# Side-chain swaps in a nanobody against an Ignisphaera AbrB-family protein

The target is an AbrB/MazE/SpoVT family DNA-binding domain-containing protein from Ignisphaera, possibly just one domain of it.

Target sequence: MVRYTMYRRVLEKLGLKQLDVYRYKDRDIIRALRIQDGKVLVIDLPKHREEMNIEEFANYVRSRISR

Starting nanobody (VHH): QVQLVESGGGLVQAGGSLRLSCAASGFTFSDYMMGWYRQAPGKQRELVAAIIHRNGPVFGDSVKGRFTISRGNAKNTVYLQMNSLSVEDTAVYYCARPPEHPGSGGWEFGDFYWGQGTQVTVSS

Numbering runs sequentially along each chain, without an antibody scheme. The target site spans helical residues (Arg8, Arg9, Glu12, Lys13), strand residues (Leu16, Lys17, Leu19, Asp20, Arg31, Leu33, Gly38, Val40) and loop residues (Gly15, Ile35, Gln36).

All structures here are computed, and each effect on binding reflects a model's assessment of the interface, with nothing measured. Each variant is built on the working design, the best one so far, and compared with it.

## 1. H53S and G56E

This pair of CDR2 swaps is computed to be favorable. Binder His53 has no stable partner, whereas Ser53 hydrogen-bonds to target Glu12. Binder Gly56 only grazes Glu12, while Glu56 rests against target Glu12 and Lys13 and forms a salt bridge with the lysine. Either swap could supply the gain, and both are carried forward.

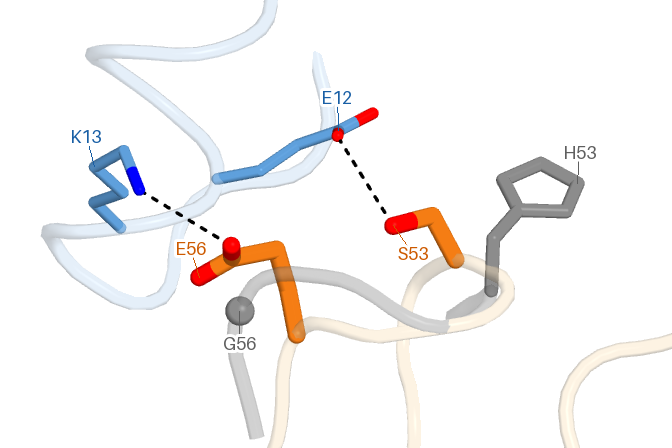
H53S and G56E beside target Glu12 and Lys13, with old side chains gray, new ones orange and target residues blue. The close-ups each come from a single predicted structure, whose polar contacts are dashed; the text goes by what most predictions agree on, which may be fewer bonds.

## 2. A50P

With A50P in CDR2, the nanobody is far less likely to bind, by the model. Ala50 lightly brushes target Ile35, and the proline variant cannot be placed reliably. Proline may distort the local backbone, so alanine stays.

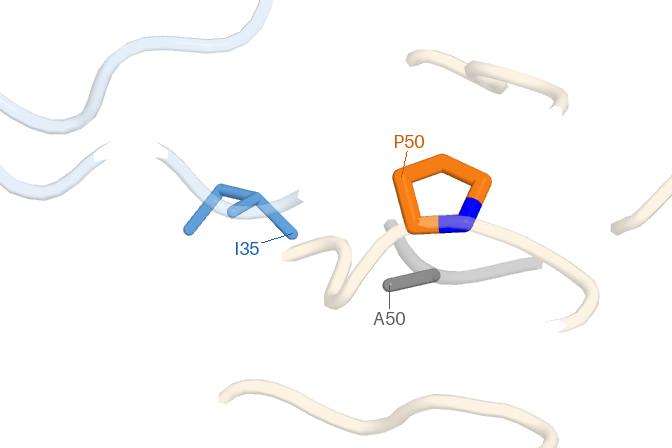
A50P laid onto the earlier pose, near target Ile35.

## 3. A50Y

The swap A50Y is computed to be strongly unfavorable. Alanine's slight contact with target Ile35 gives way to an uncertain binding arrangement. A plausible reading is that a large ring has no room here.

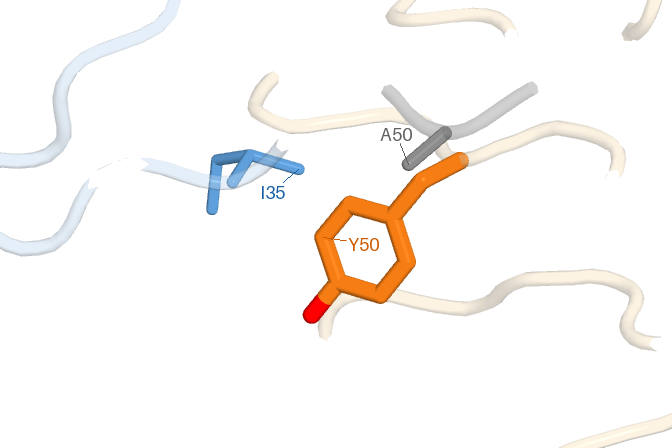
A50Y next to target Ile35.

## 4. H101R

The CDR3 variant H101R is predicted to bind more tightly. His101 makes no lasting contact, but Arg101 forms a salt bridge with target Asp20 and a hydrogen bond to the backbone of target Leu19. These bonds from its long, positive side chain apparently outweigh the like charge of nearby target Arg31. Arg101 joins the working design.

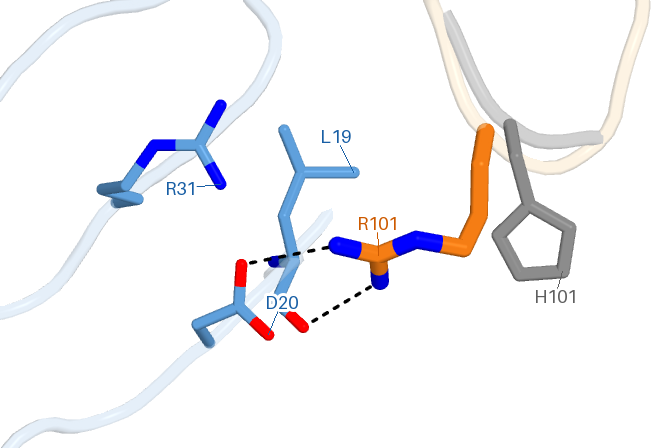
H101R with target Leu19, Asp20 and Arg31.

## 5. I52M and G106F

Combining I52M in CDR2 with G106F in CDR3 makes predicted binding much weaker. Binder Ile52 lies against target Glu12, Gly15 and Ile35, and binder Gly106 skims target Gly38 and Val40. The variant has no dependable pose. Flexible methionine might pack less well, or phenylalanine might crowd the strands, but the effects cannot be separated.

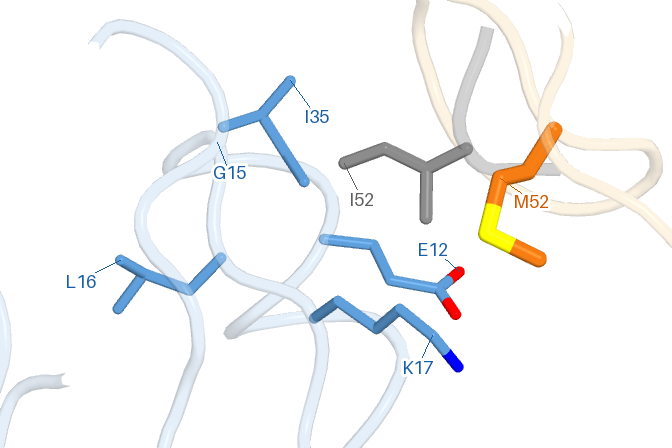
I52M overlaid on the earlier pose, with target Glu12, Gly15, Leu16, Lys17 and Ile35.

## 6. E100V

By the model, E100V in CDR3 makes binding far less likely. Glu100 forms a salt bridge with target Lys17, which valine cannot do, and no convincing complex emerges. That charge pair probably helps anchor the loop, and Glu100 is retained.

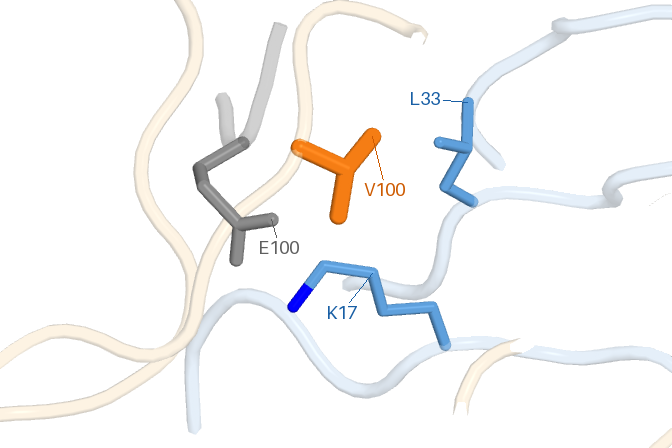
E100V laid onto the earlier pose, near target Lys17 and Leu33.

## 7. F59N and R101E

Together, F59N in CDR2 and R101E in CDR3 are computed to be unfavorable. Binder position 59 loses its backbone hydrogen bond to target Gln36, although binder Asp61 picks one up. Glu101 gives up arginine's bonds to target Leu19 and Asp20 and only grazes target Arg31. An acid near Asp20 seems a poor match, but either swap may contribute.

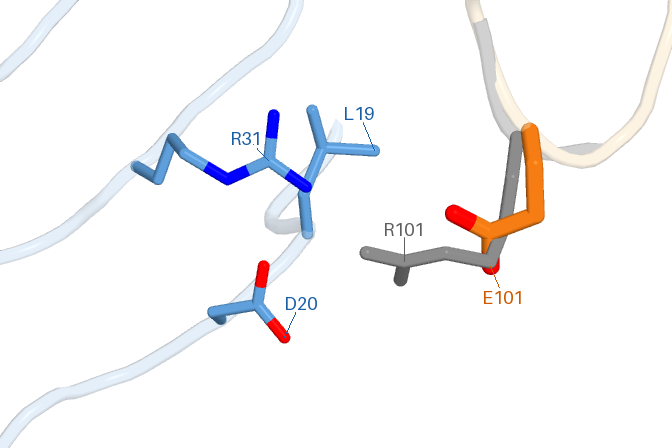
R101E with target Leu19, Asp20 and Arg31.

## 8. S53N

Predicted binding is essentially unchanged by S53N in CDR2. Serine's hydrogen bond to target Glu12 is replaced by glancing contacts with target Arg8 and Glu12, suggesting that this bond matters little. The working design keeps Ser53.

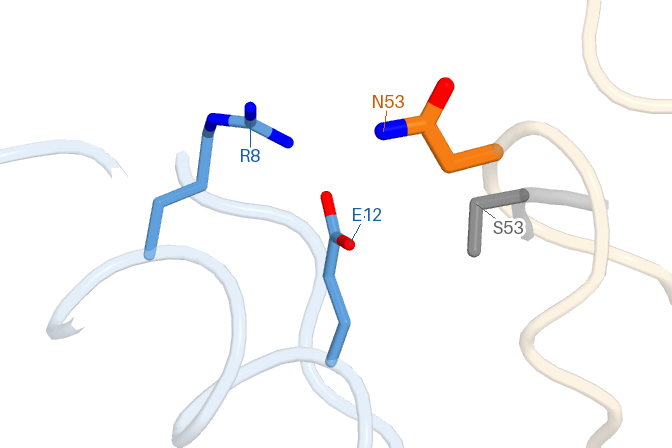
S53N near target Arg8 and Glu12.

## 9. F59Y

The CDR2 swap F59Y is computed to be about neutral. Both residues make a backbone hydrogen bond to target Gln36, and the added hydroxyl finds no target partner. Phe59 stays.

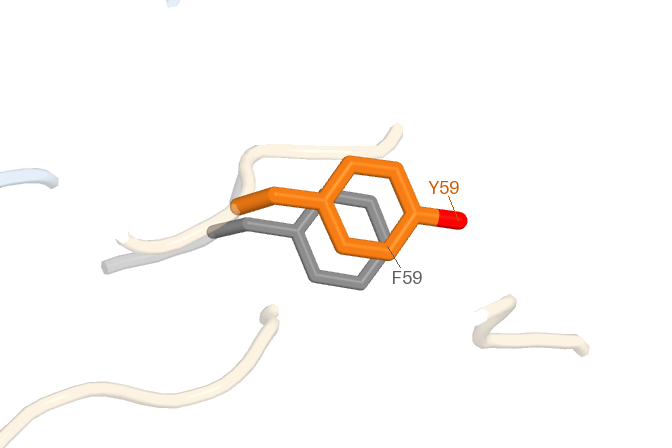
F59Y, with no target residue close enough to be drawn.

## 10. W107Y

The CDR3 variant W107Y is predicted to bind much more weakly. Trp107 sits against target Leu33, Ile35 and Gly38, and its backbone hydrogen-bonds to that of Gly38. With tyrosine, the nanobody's placement becomes uncertain. The smaller, more polar ring probably cannot cover this hydrophobic patch as the indole does.

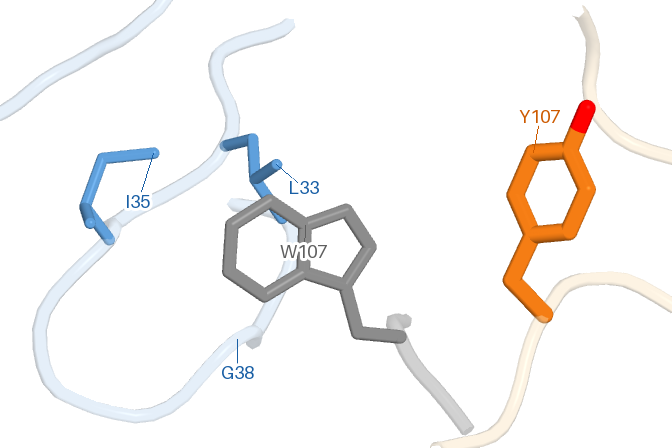
W107Y overlaid on the earlier pose, with target Leu33, Ile35 and Gly38.

## 11. W107A

Trimming the same residue with W107A is computed to be highly unfavorable. Ala107 keeps none of tryptophan's contacts, and binder Glu56, Phe59 and Arg101 lose interactions too. Binder Tyr37, Phe109 and Phe112 gain contacts with target Ile35, Asp37 and Gly38, respectively, without making up the loss. Tryptophan appears to seat the wider interface.

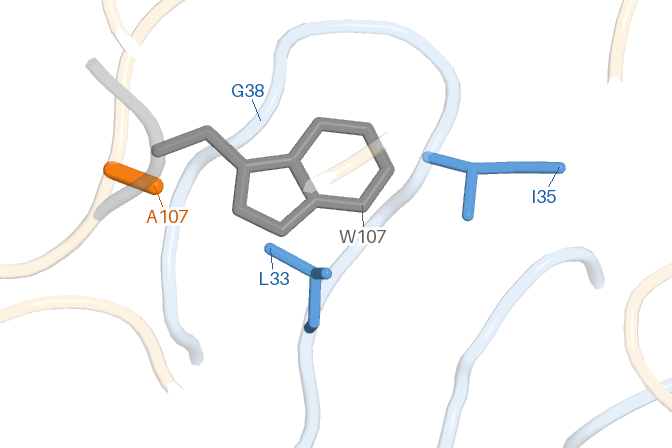
W107A beside target Leu33, Ile35 and Gly38.

## 12. P102I

With P102I in CDR3, binding is much less likely, by the model. Pro102 nestles against target Leu19, Leu33 and Val40. Isoleucine is also hydrophobic yet yields no reliable complex, so proline's compact ring or its restraint on the loop may be what counts.

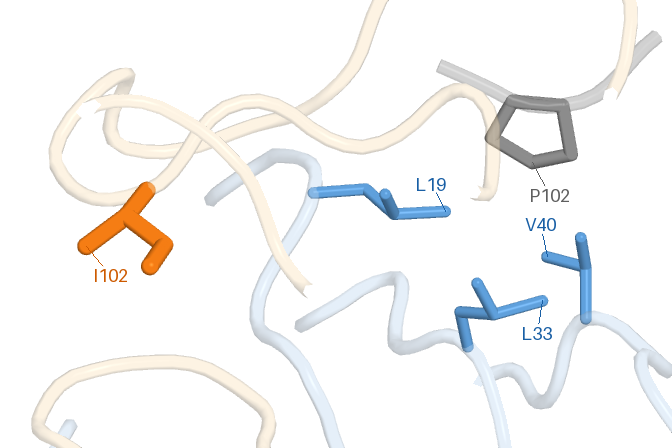
P102I laid onto the earlier pose, with target Leu19, Leu33 and Val40.

## 13. I52Q and V58D

The CDR2 swaps I52Q and V58D sharply weaken predicted binding. Binder Ile52 and Val58 both lean on target Ile35, with Val58 also meeting target Gln36, and the variant cannot be positioned with confidence. Burying an amide and a charge against Ile35 is probably costly, though neither swap is tested alone.

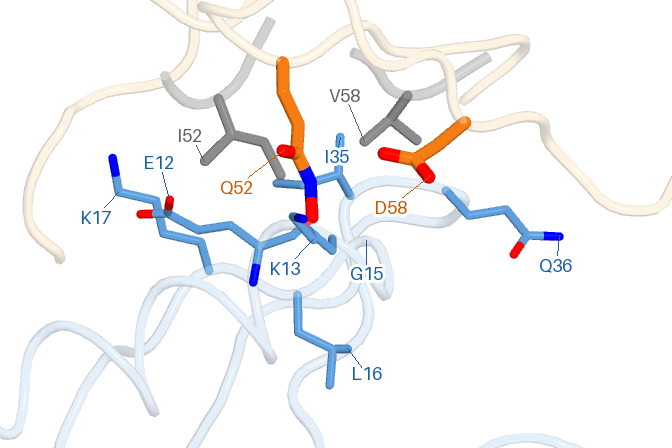
I52Q and V58D among target residues including Glu12, Gly15, Ile35 and Gln36.

## 14. A50Y and G106D

Pairing A50Y in CDR2 with G106D in CDR3 is computed to be strongly unfavorable. The small original residues lightly touch target Ile35, Gly38 and Val40, while their replacements leave the pose unresolved. A50Y is already very damaging alone, so the result says little about Asp106.

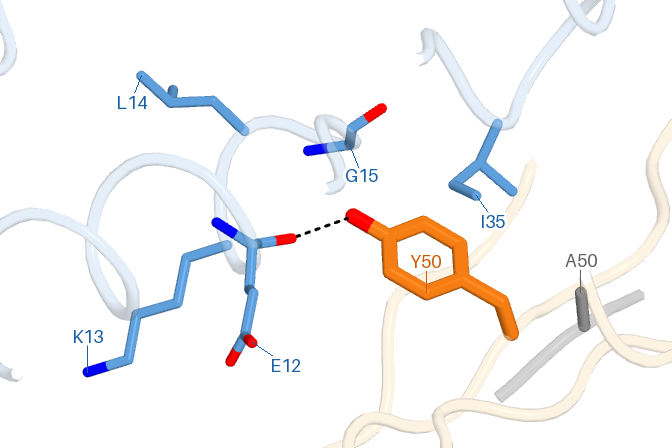
A50Y with target Glu12, Lys13, Leu14, Gly15 and Ile35.

## 15. P102N

The CDR3 variant P102N is predicted to bind far more weakly. Proline's fit against target Leu19, Leu33 and Val40 gives way to no clear binding mode. Both a polar and a hydrophobic replacement fare badly, which points to proline's shape or rigidity.

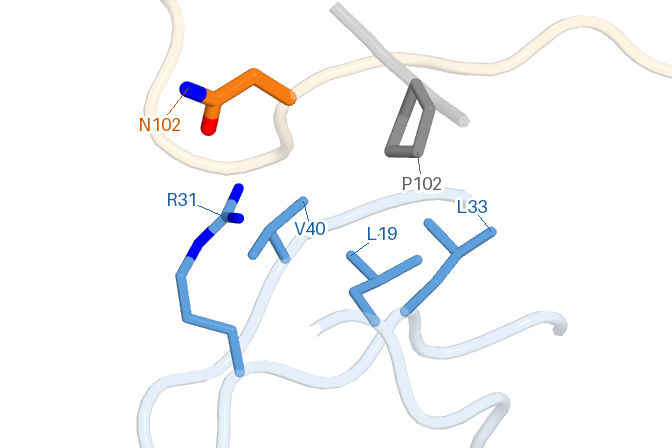
P102N overlaid on the earlier pose, with target Leu19, Arg31, Leu33 and Val40.

## 16. I52F

The CDR2 variant I52F is predicted to bind much more tightly. Phe52 keeps isoleucine's contacts with target Glu12 and Ile35 and trades target Gly15 for Leu16 and Lys17. The broad ring plausibly fills the space between helix, strand and loop more completely.

Its neighbors adjust as well. Binder Arg54 gains a salt bridge with target Glu12 and lies against target Arg8 despite their like charges. Binder Ser53 loses its bond to Glu12, and binder Met33 leaves target Lys17. Phe52 enters the working design.

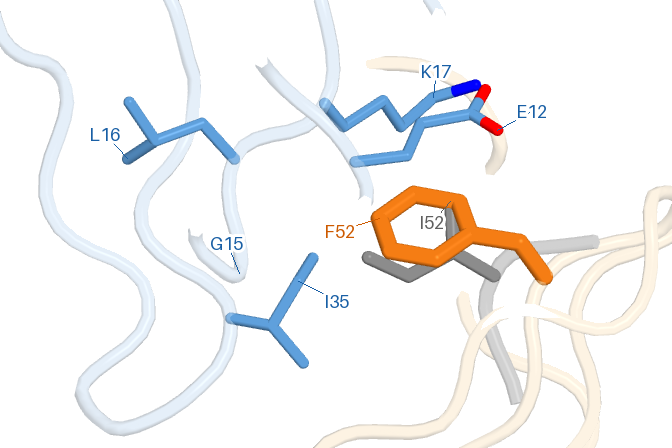
I52F with target Glu12, Gly15, Leu16, Lys17 and Ile35.

## 17. R101F

By the model, R101F in CDR3 leaves the nanobody far less likely to bind. Phenylalanine cannot reproduce arginine's bonds to target Leu19 and Asp20 and finds no stable partner. The pose shifts, and binder Arg54 no longer rests on target Arg8. Position 101 seems to need charge and hydrogen-bond donors more than bulk.

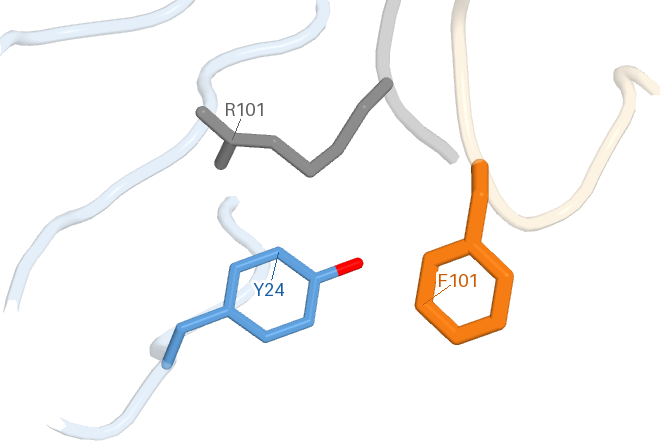
R101F with the old binder laid onto the new pose, showing target Tyr24.

## 18. E56G and W107A

The combination of E56G in CDR2 and W107A in CDR3 is computed to be very unfavorable. Gly56 loses hold of target Glu12 and Lys13, and Ala107 merely brushes target Gly38. The nanobody moves, separating its Phe52 from target Leu16 and its Arg54 from target Arg8 and Glu12. New contacts from binder Tyr37 to target Ile35 and binder Asn55 to target Arg9 do not compensate. W107A alone is severe on an earlier design, so the share due to E56G is unclear.

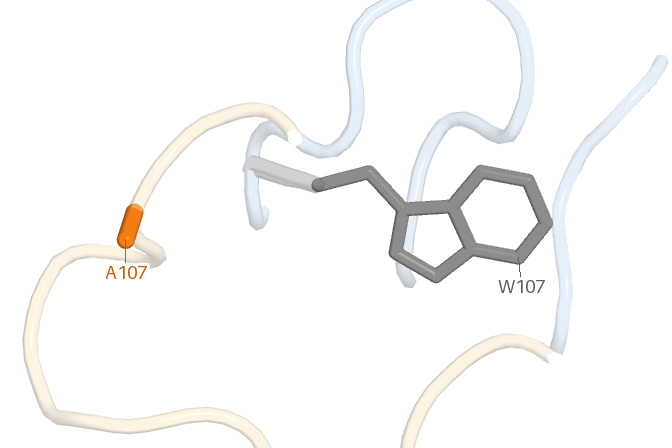
W107A with the old binder laid onto the new pose and no target residue near enough to draw.

## 19. R54Y

The CDR2 swap R54Y leaves predicted binding about level. Arg54 pairs with target Glu12 and rests on target Arg8, but sits close to the positive charges of Arg8 and Arg9. Tyr54 simply lies against target Arg9. Relief from repulsion may offset the lost salt bridge, and Arg54 stays.

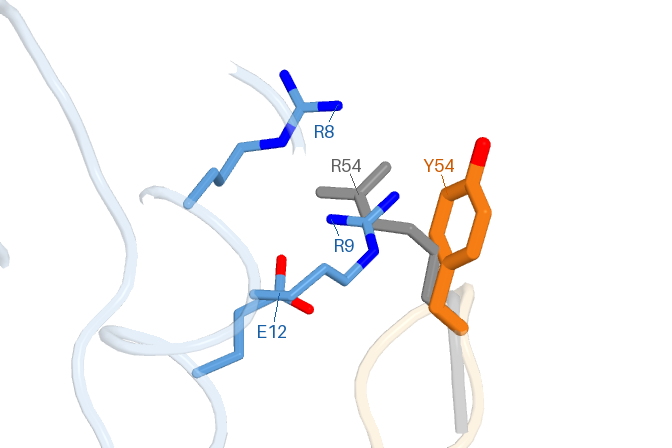
R54Y beside target Arg8, Arg9 and Glu12.

## The resulting design and what the target wants

The best design is variant 16, carrying H53S, G56E, H101R and I52F. It is predicted to bind much more tightly than the start, with a confidently modelled interface.

Final sequence: QVQLVESGGGLVQAGGSLRLSCAASGFTFSDYMMGWYRQAPGKQRELVAAIFSRNEPVFGDSVKGRFTISRGNAKNTVYLQMNSLSVEDTAVYYCARPPERPGSGGWEFGDFYWGQGTQVTVSS

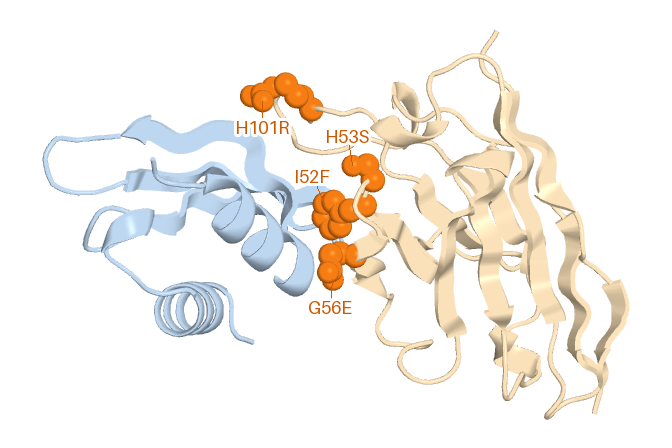
The whole final complex, with the target pale blue, the binder pale orange and side chains that differ from the start as orange spheres.

The predictions favor a closely fitted hydrophobic center over target Leu19, Leu33, Ile35 and Val40. Binder Trp107 and Pro102 tolerate none of the replacements tried, and phenylalanine at binder position 52 extends the packing to target Leu16 and Lys17. Binder Met33, Leu47 and Val58 add further cover around Ile35.

Around that center, the model favors complementary charges: binder Glu100 for target Lys17, binder Arg101 for target Asp20 and, less certainly because it is never changed alone, binder Glu56 for target Lys13. Binder positions 53, 54 and 59 show some freedom, accepting asparagine, tyrosine and tyrosine, respectively.

In the binder, the predictions argue against shrinking Trp107, replacing Pro102, removing the charge at 100 or 101, and putting proline or tyrosine at 50. Polar residues at 52 and 58 and larger ones at 106 also look risky, though that evidence comes only from paired swaps.